# A minibinder against a Bacteroidia acetyltransferase

A single tryptophan sat in the patch of this Bacteroidia acetyltransferase covered by a 79-residue minibinder, close to an exposed strand edge and a neighboring helix.

Target sequence: MVRYVKNAALDVFQTRQLRLMIDAHKVHEVPVTVGMIDLFDFDPFHNRAGLGIMVNQEWRGRGVAASALKLFMSYAFSTLGLHQLYCHISESNTASIKLFESAGFTLVGVKQEWLKTSKGYEDELMFQCFRPSSR

Starting binder: MKKPYQATMAVLFNKNGLEYGIFDENNEEIAEGELFMPDDVIPHITAVFLEGDTLEELEKEAEEYLKEALEELKELRKR

The two are predicted to dock like this:
Amino acid sequence: MVRYVKNAALDVFQTRQLRLMIDAHKVHEVPVTVGMIDLFDFDPFHNRAGLGIMVNQEWRGRGVAASALKLFMSYAFSTLGLHQLYCHISESNTASIKLFESAGFTLVGVKQEWLKTSKGYEDELMFQCFRPSSR
Amino acid sequence: MKKPYQATMAVLFNKNGLEYGIFDENNEEIAEGELFMPDDVIPHITAVFLEGDTLEELEKEAEEYLKEALEELKELRKR
Repeated sequence: MVRYVKNAALDVFQTRQLRLMIDAHKVHEVPVTVGMIDLFDFDPFHNRAGLGIMVNQEWRGRGVAASALKLFMSYAFSTLGLHQLYCHISESNTASIKLFESAGFTLVGVKQEWLKTSKGYEDELMFQCFRPSSR
Repeated sequence: MKKPYQATMAVLFNKNGLEYGIFDENNEEIAEGELFMPDDVIPHITAVFLEGDTLEELEKEAEEYLKEALEELKELRKR
């Protein structure tokens, strides 16, 4: 059964953001919402946007985040016409760093002591990924 | 019981229909495609866990899912 949600933020060119729910299931089982993917600061003039993804812990390690990310990147590059995507990841979020690096993102900057945590301050890393050549 | 062939199919539903990619356990893409159905569908992503005793059975499972998903979209549009 296809999950259908009406009237969400379809016009990313006006709102400059797009949030998609991520569902997961085995074939013939009922889909369960397990996370989201978020496109933010969409800039159709410079053809760039920020990207974030979150998958609930009980669903991690099953390829959900990786497959959703790669498919969404293809959509963003081809359908939305973006030249590049970027993301901001806490230095301590090793899982997200690995996820985005495996998807082709590379480190481009570090905001020192950007994030206050219960254990002090930690850096925020910035990564980017360019649209692949048409071949 | 875990079958010998495993993959994750990501399906993106949008106003142009659906797009999909099938990824192996190393998250490497082994298949992709599009099925066009223009209209106002709110985009979302579904991860579908596929398995099979052979690669052919896994591929057939993916094809059956996509066919059913497309037919459900067509039925919604008739309303």

That tryptophan, target W59, met binder F49 on the binder's fourth strand, which formed backbone hydrogen bonds with target M21, D23 and H25. The binder's first two strands covered the target helix bearing S67, K70, L71 and Y75.

All structures here were computed, and changes in binding were judged by how a prediction model scored each interface. Each design was compared with the parent sequence, the best one so far, and mutations always refer to the binder.

## The target helix and its surroundings

L12K+E19P was predicted to bind more weakly than the starting design and was dropped. Binder L12 had rested on target L71 and Y75, while E19 only grazed that area. The mutant could not be placed reliably, so its contacts offered no explanation. A charge on a hydrophobic patch and a proline within a strand were both plausible liabilities.

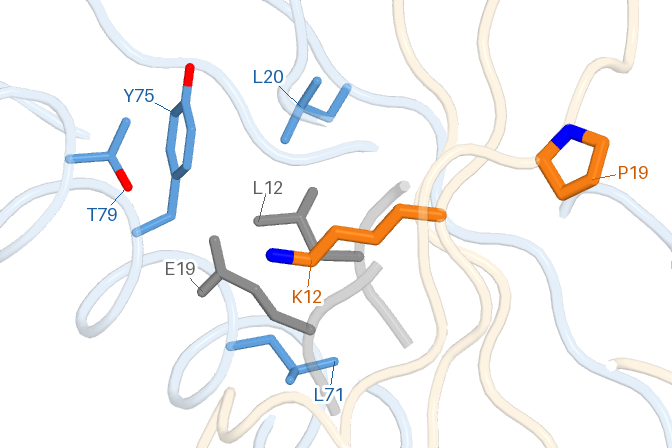
L12K+E19P near target L20, L71, Y75 and T79, with old side chains gray, new ones orange and target residues blue. These views use one predicted model apiece and draw its polar contacts as dashes; the description keeps to bonds found in a majority of the models.

N27Q left predicted binding about the same and was not kept. The longer amide retained the loop's contact with target A66 and its backbone hydrogen bond to K70, but no longer lay against K70.

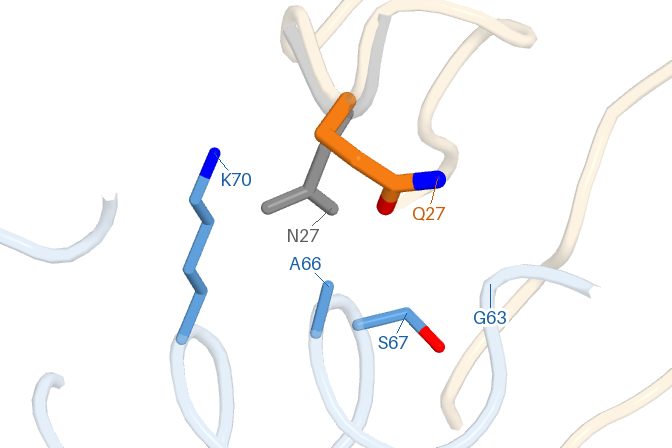
N27Q beside target A66, S67 and K70.

N14L+T46S was superior by the score and became the parent sequence. Binder L14 met target Y75, as the asparagine had, but with a nonpolar surface suited to the ring. Binder S46 hydrogen-bonded to target D23, where threonine had simply rested against it. Either change could have supplied the gain.

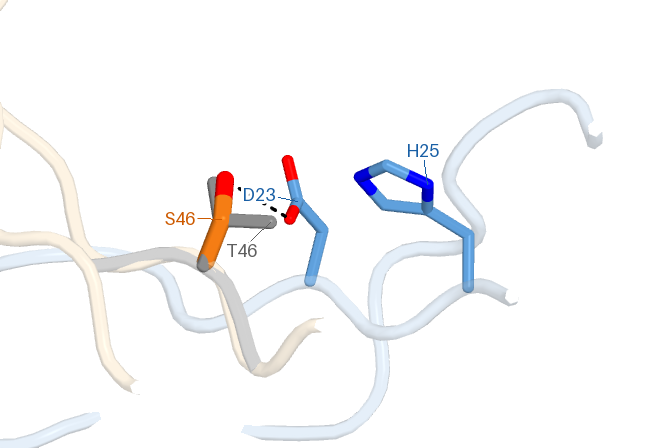
T46S with target D23 and H25.

A10G made little difference by the score and was set aside. Alanine had touched target S67 and L71, whereas glycine only brushed L71. Binder T8 also lost its hydrogen bond to the backbone of target R62, suggesting that these contacts were dispensable.

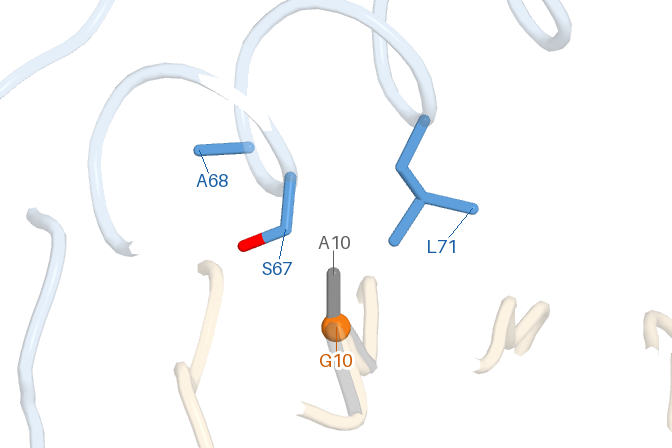
A10G facing target S67, A68 and L71.

## The strand edge and its flanks

A47M+F49M+E61P was expected to be a weaker binder and was discarded. Binder M47 reached more of the target than alanine had, including I22, S67 and A68. However, M49 lost the phenyl ring's contacts with target A24, W59, R62 and V64, and P61 drew back from target V27. Losing the aromatic packing was a likely cost, though a proline in the binder's helix could also have hurt.

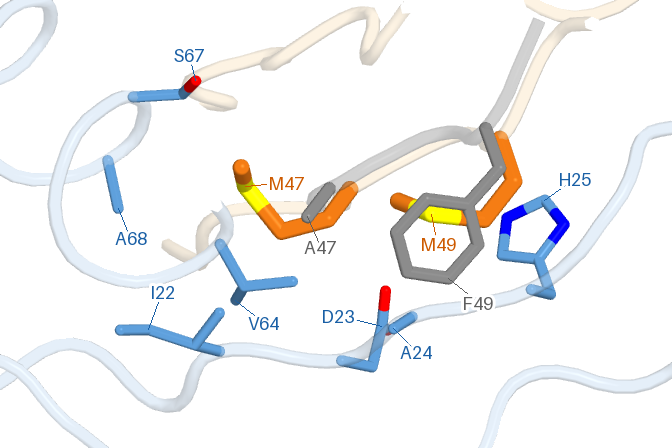
A47M+F49M among target I22, D23, A24, H25, V64, S67 and A68.

F23M+H44M+I45N was far inferior by the score and was dropped. In the parent sequence, F23 had covered target S67 and K70, H44 had been peripheral, and I45 had nestled against target L20, A68 and F72. No dependable arrangement emerged for the mutant. Placing a polar amide in that hydrophobic recess was the most obvious suspect.

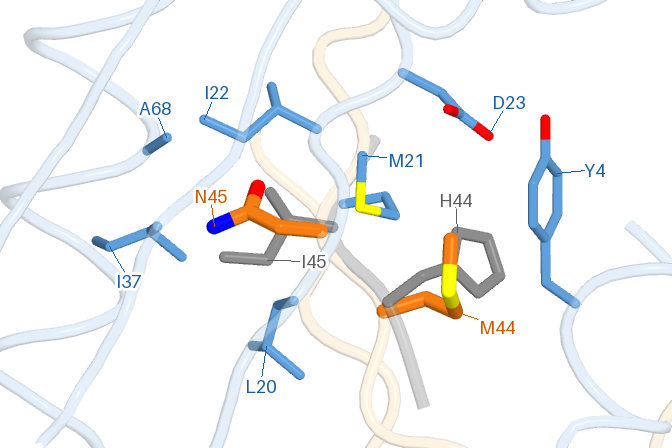
I45N+H44M near target L20, M21, I22, D23 and A68.

With A10E+L12F+E61R, predicted binding was weaker, and the parent sequence stood. The original residues had met target S67 and L71, L71 and Y75, and V27, respectively. The new complex was too uncertain to interpret, although a glutamate beside target L71 might have been hard to accommodate.

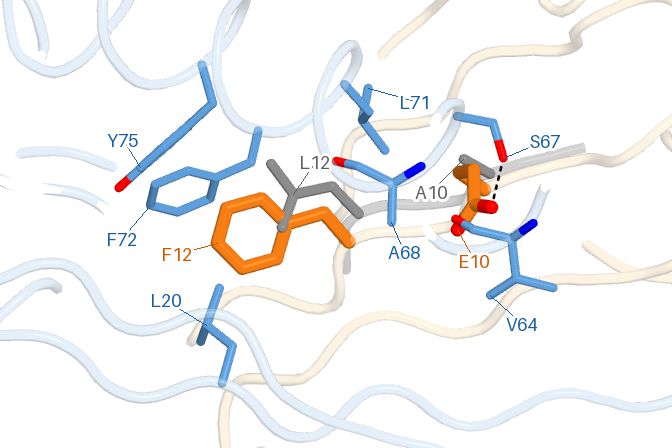
A10E+L12F near target S67, L71, F72 and Y75.

F23L+A47V+E61N was inferior by the score and was not kept. Binder L23 still reached target S67 and K70 and added A66, V47 preserved the alanine's contacts, and N61 let go of target V27. These modest shifts did not clearly explain the decline.

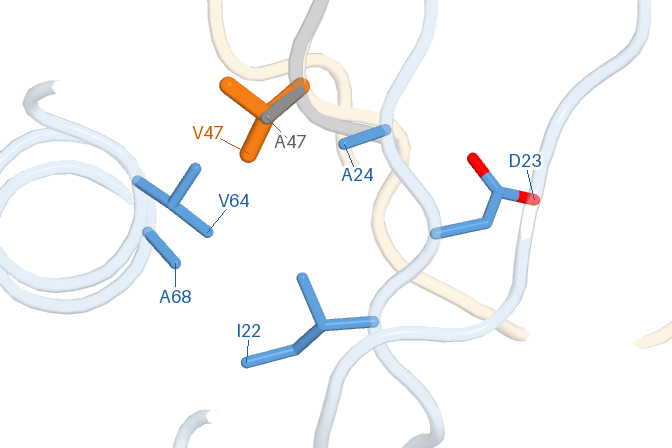
A47V beside target D23, A24 and V64.

I42L+S46G was predicted to bind more weakly and was discarded. Neither residue at binder position 42 held a lasting contact, but glycine gave up the serine's hydrogen bond to target D23. That loss, or glycine's flexibility within the pairing strand, may have been responsible.

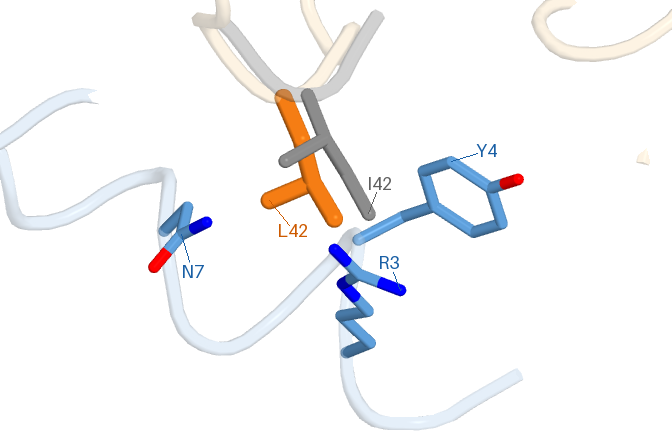
I42L near target R3, Y4 and N7.

Predicted binding was also weaker for H44S+A47E+E61V, which was dropped. Binder S44 stayed peripheral and V61 kept the contact with target V27. Binder E47 gained a hydrogen bond to target S67 but placed a carboxylate among A24, V64 and A68, where the cost of shedding water may have outweighed that bond.

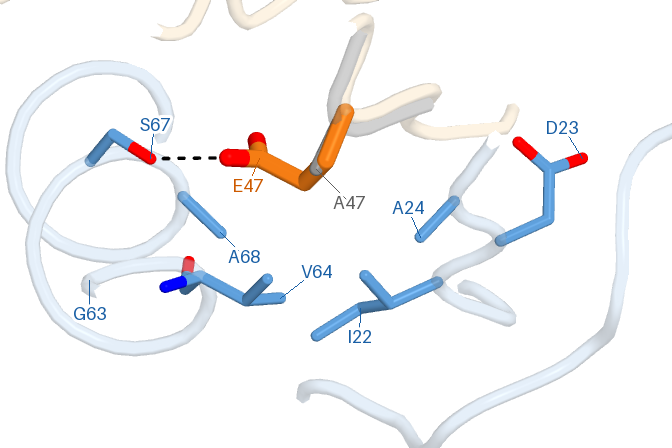
A47E among target A24, V64, S67 and A68.

E61S was about level by the score and was not adopted. Serine lost the glutamate's contact with target V27, so that contact probably mattered little in the earlier designs too.

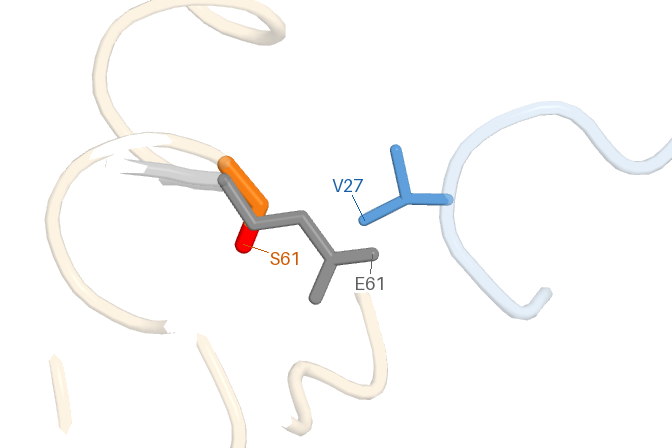
E61S opposite target V27.

G21A+I42K+A47V was expected to be a stronger binder and became the parent sequence. Binder A21 only skimmed target L71, as glycine had, and K42 remained unengaged. Binder V47 kept the backbone bonds to target D23 and H25 and the contact with V64, but lost A24, while binder I45 exchanged target A68 for I22. Valine and alanine both suit strands better than the residues they replaced, so the benefit may have been structural. Since A47V had also appeared in a poorer design, it could not be credited alone.

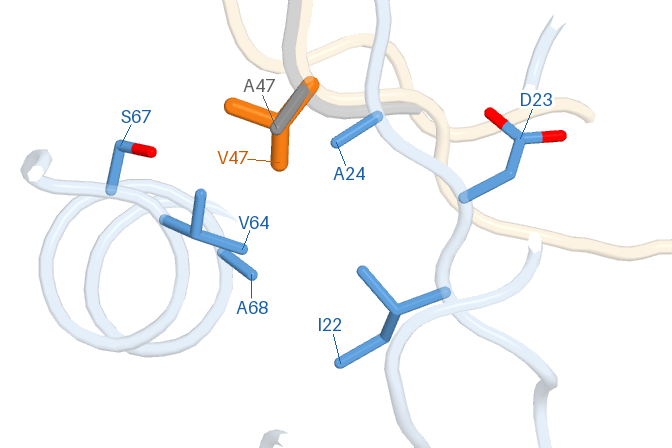
A47V with target D23, A24 and V64.

## The hydrophobic recess and its rim

T8Y+L12F+E51W was inferior by the score and was dropped. Binder Y8 settled against target G63, which threonine had only grazed, and F12 added target L20 and F72 to the leucine's contacts. Binder W51 lay against target K26 but sacrificed the glutamate's salt bridge to it. The extra bulk may have fitted poorly, or the lost charge pair may have mattered more.

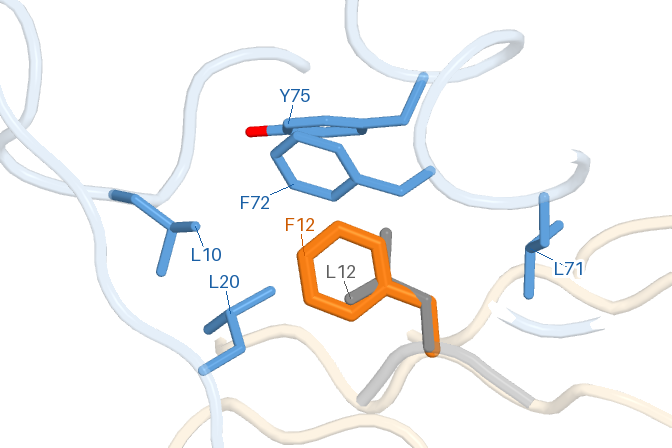
L12F near target L20, L71, F72 and Y75.

F23L+I45Y+V48I was predicted to bind much more weakly and was discarded. Binder L23 added target A66, and I48 added target H25. Binder Y45 pushed toward target I37 and L71 and hydrogen-bonded to the backbone of A68 and F72, but lost the strand's backbone bond to M21. Binder L12 also lost target L71. Tyrosine was perhaps too large to enter the recess without disturbing its neighbors.

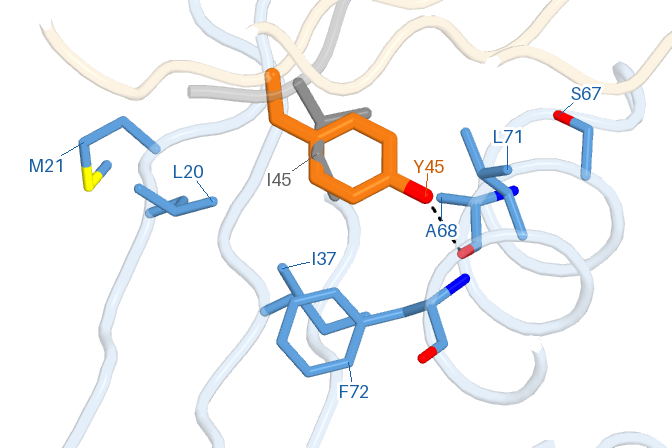
I45Y among target L20, M21, I37, A68, L71 and F72.

For K15V+E51L+E68N, predicted binding was far weaker, and the parent sequence was retained. Binder K15 and E51 had formed salt bridges with target D11 and K26, and both disappeared, as did E68's faint contact with target H28. Those charge pairs probably helped secure the rim, though neither was tested alone.

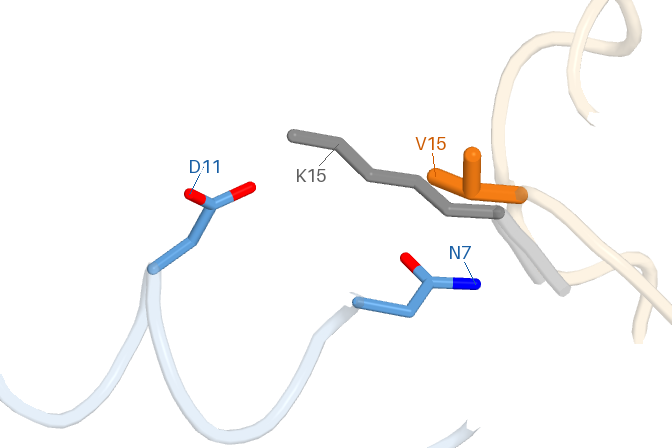
K15V near target N7 and D11.

## The binder's loops and outer positions

V41P was predicted to bind more tightly and was carried forward. Neither residue made a persistent contact with the target, so the interface did not explain the gain. Proline may have stiffened the loop leading into the pairing strand.

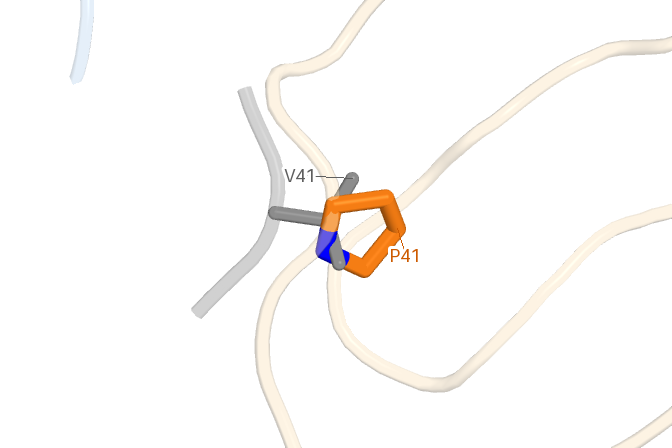
V41P, with no target residue close enough to draw.

E19L+N27Q+L70V was superior by the score and became the parent sequence. Binder L19 traded a hydrogen bond to target T79 for nonpolar contact with V5 and Y75. Binder Q27 kept the backbone bond to target K70, added hydrogen bonds to S67 and K70, and touched A66. Binder position 70 stayed off the interface. N27Q had been neutral in an earlier background, making L19 an attractive explanation, though not an isolated one.

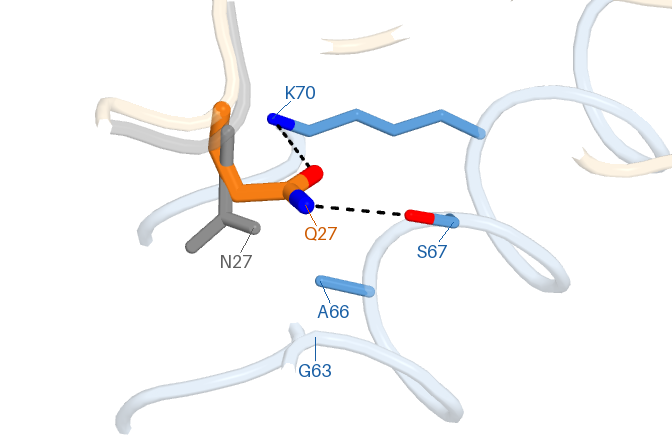
N27Q with target A66, S67 and K70.

R77Q left predicted binding essentially unchanged and was not kept. Neither side chain engaged the target from this position near the end of the binder's helix.

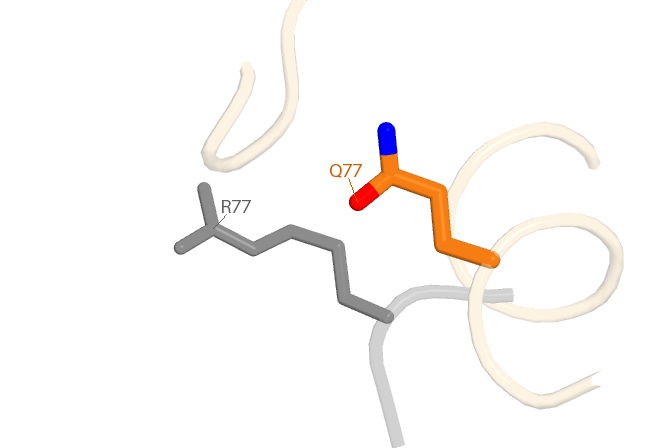
R77Q, with the old binder laid onto the new pose and no target residue close enough to draw.

## The whole interface

The best design carried N14L+E19L+G21A+N27Q+V41P+I42K+T46S+A47V+L70V. It was far superior to the start by the score, and its interface was modelled with confidence.

Final binder: MKKPYQATMAVLFLKNGLLYAIFDENQEEIAEGELFMPDDPKPHISVVFLEGDTLEELEKEAEEYLKEAVEELKELRKR

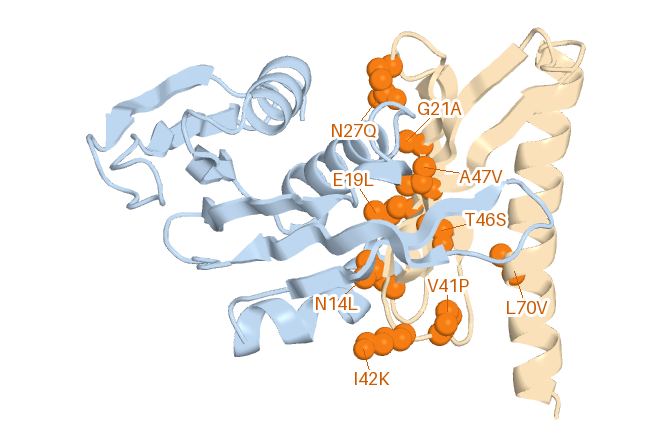
The final complex, with the target pale blue, the binder pale orange and side chains that differ from the start as orange spheres.

The predictions favored a binder strand paired with target M21, D23 and H25. Along it, they favored isoleucine at 45 for the recess by target L20 and F72, serine at 46 for target D23, a small nonpolar residue at 47 against target V64, and phenylalanine at 49 beside target W59. On the target helix, they favored leucines at binder positions 12, 14 and 19 around Y75, with binder F23 and Q27 meeting S67 and K70. Proline at binder position 41 helped without direct contact, while positions 61 and 77 tolerated small or neutral polar replacements.

The predictions disfavored designs with charges at binder positions 10, 12 or 47, asparagine or tyrosine at 45, glycine at 46, or loss of the ring at 49 or the rim charges at 15 and 51. Those warnings came from combined mutations, so each remained an inference. Overall, the predictions favored a snug fit and intact strand pairing over larger side chains that simply reached more of the target.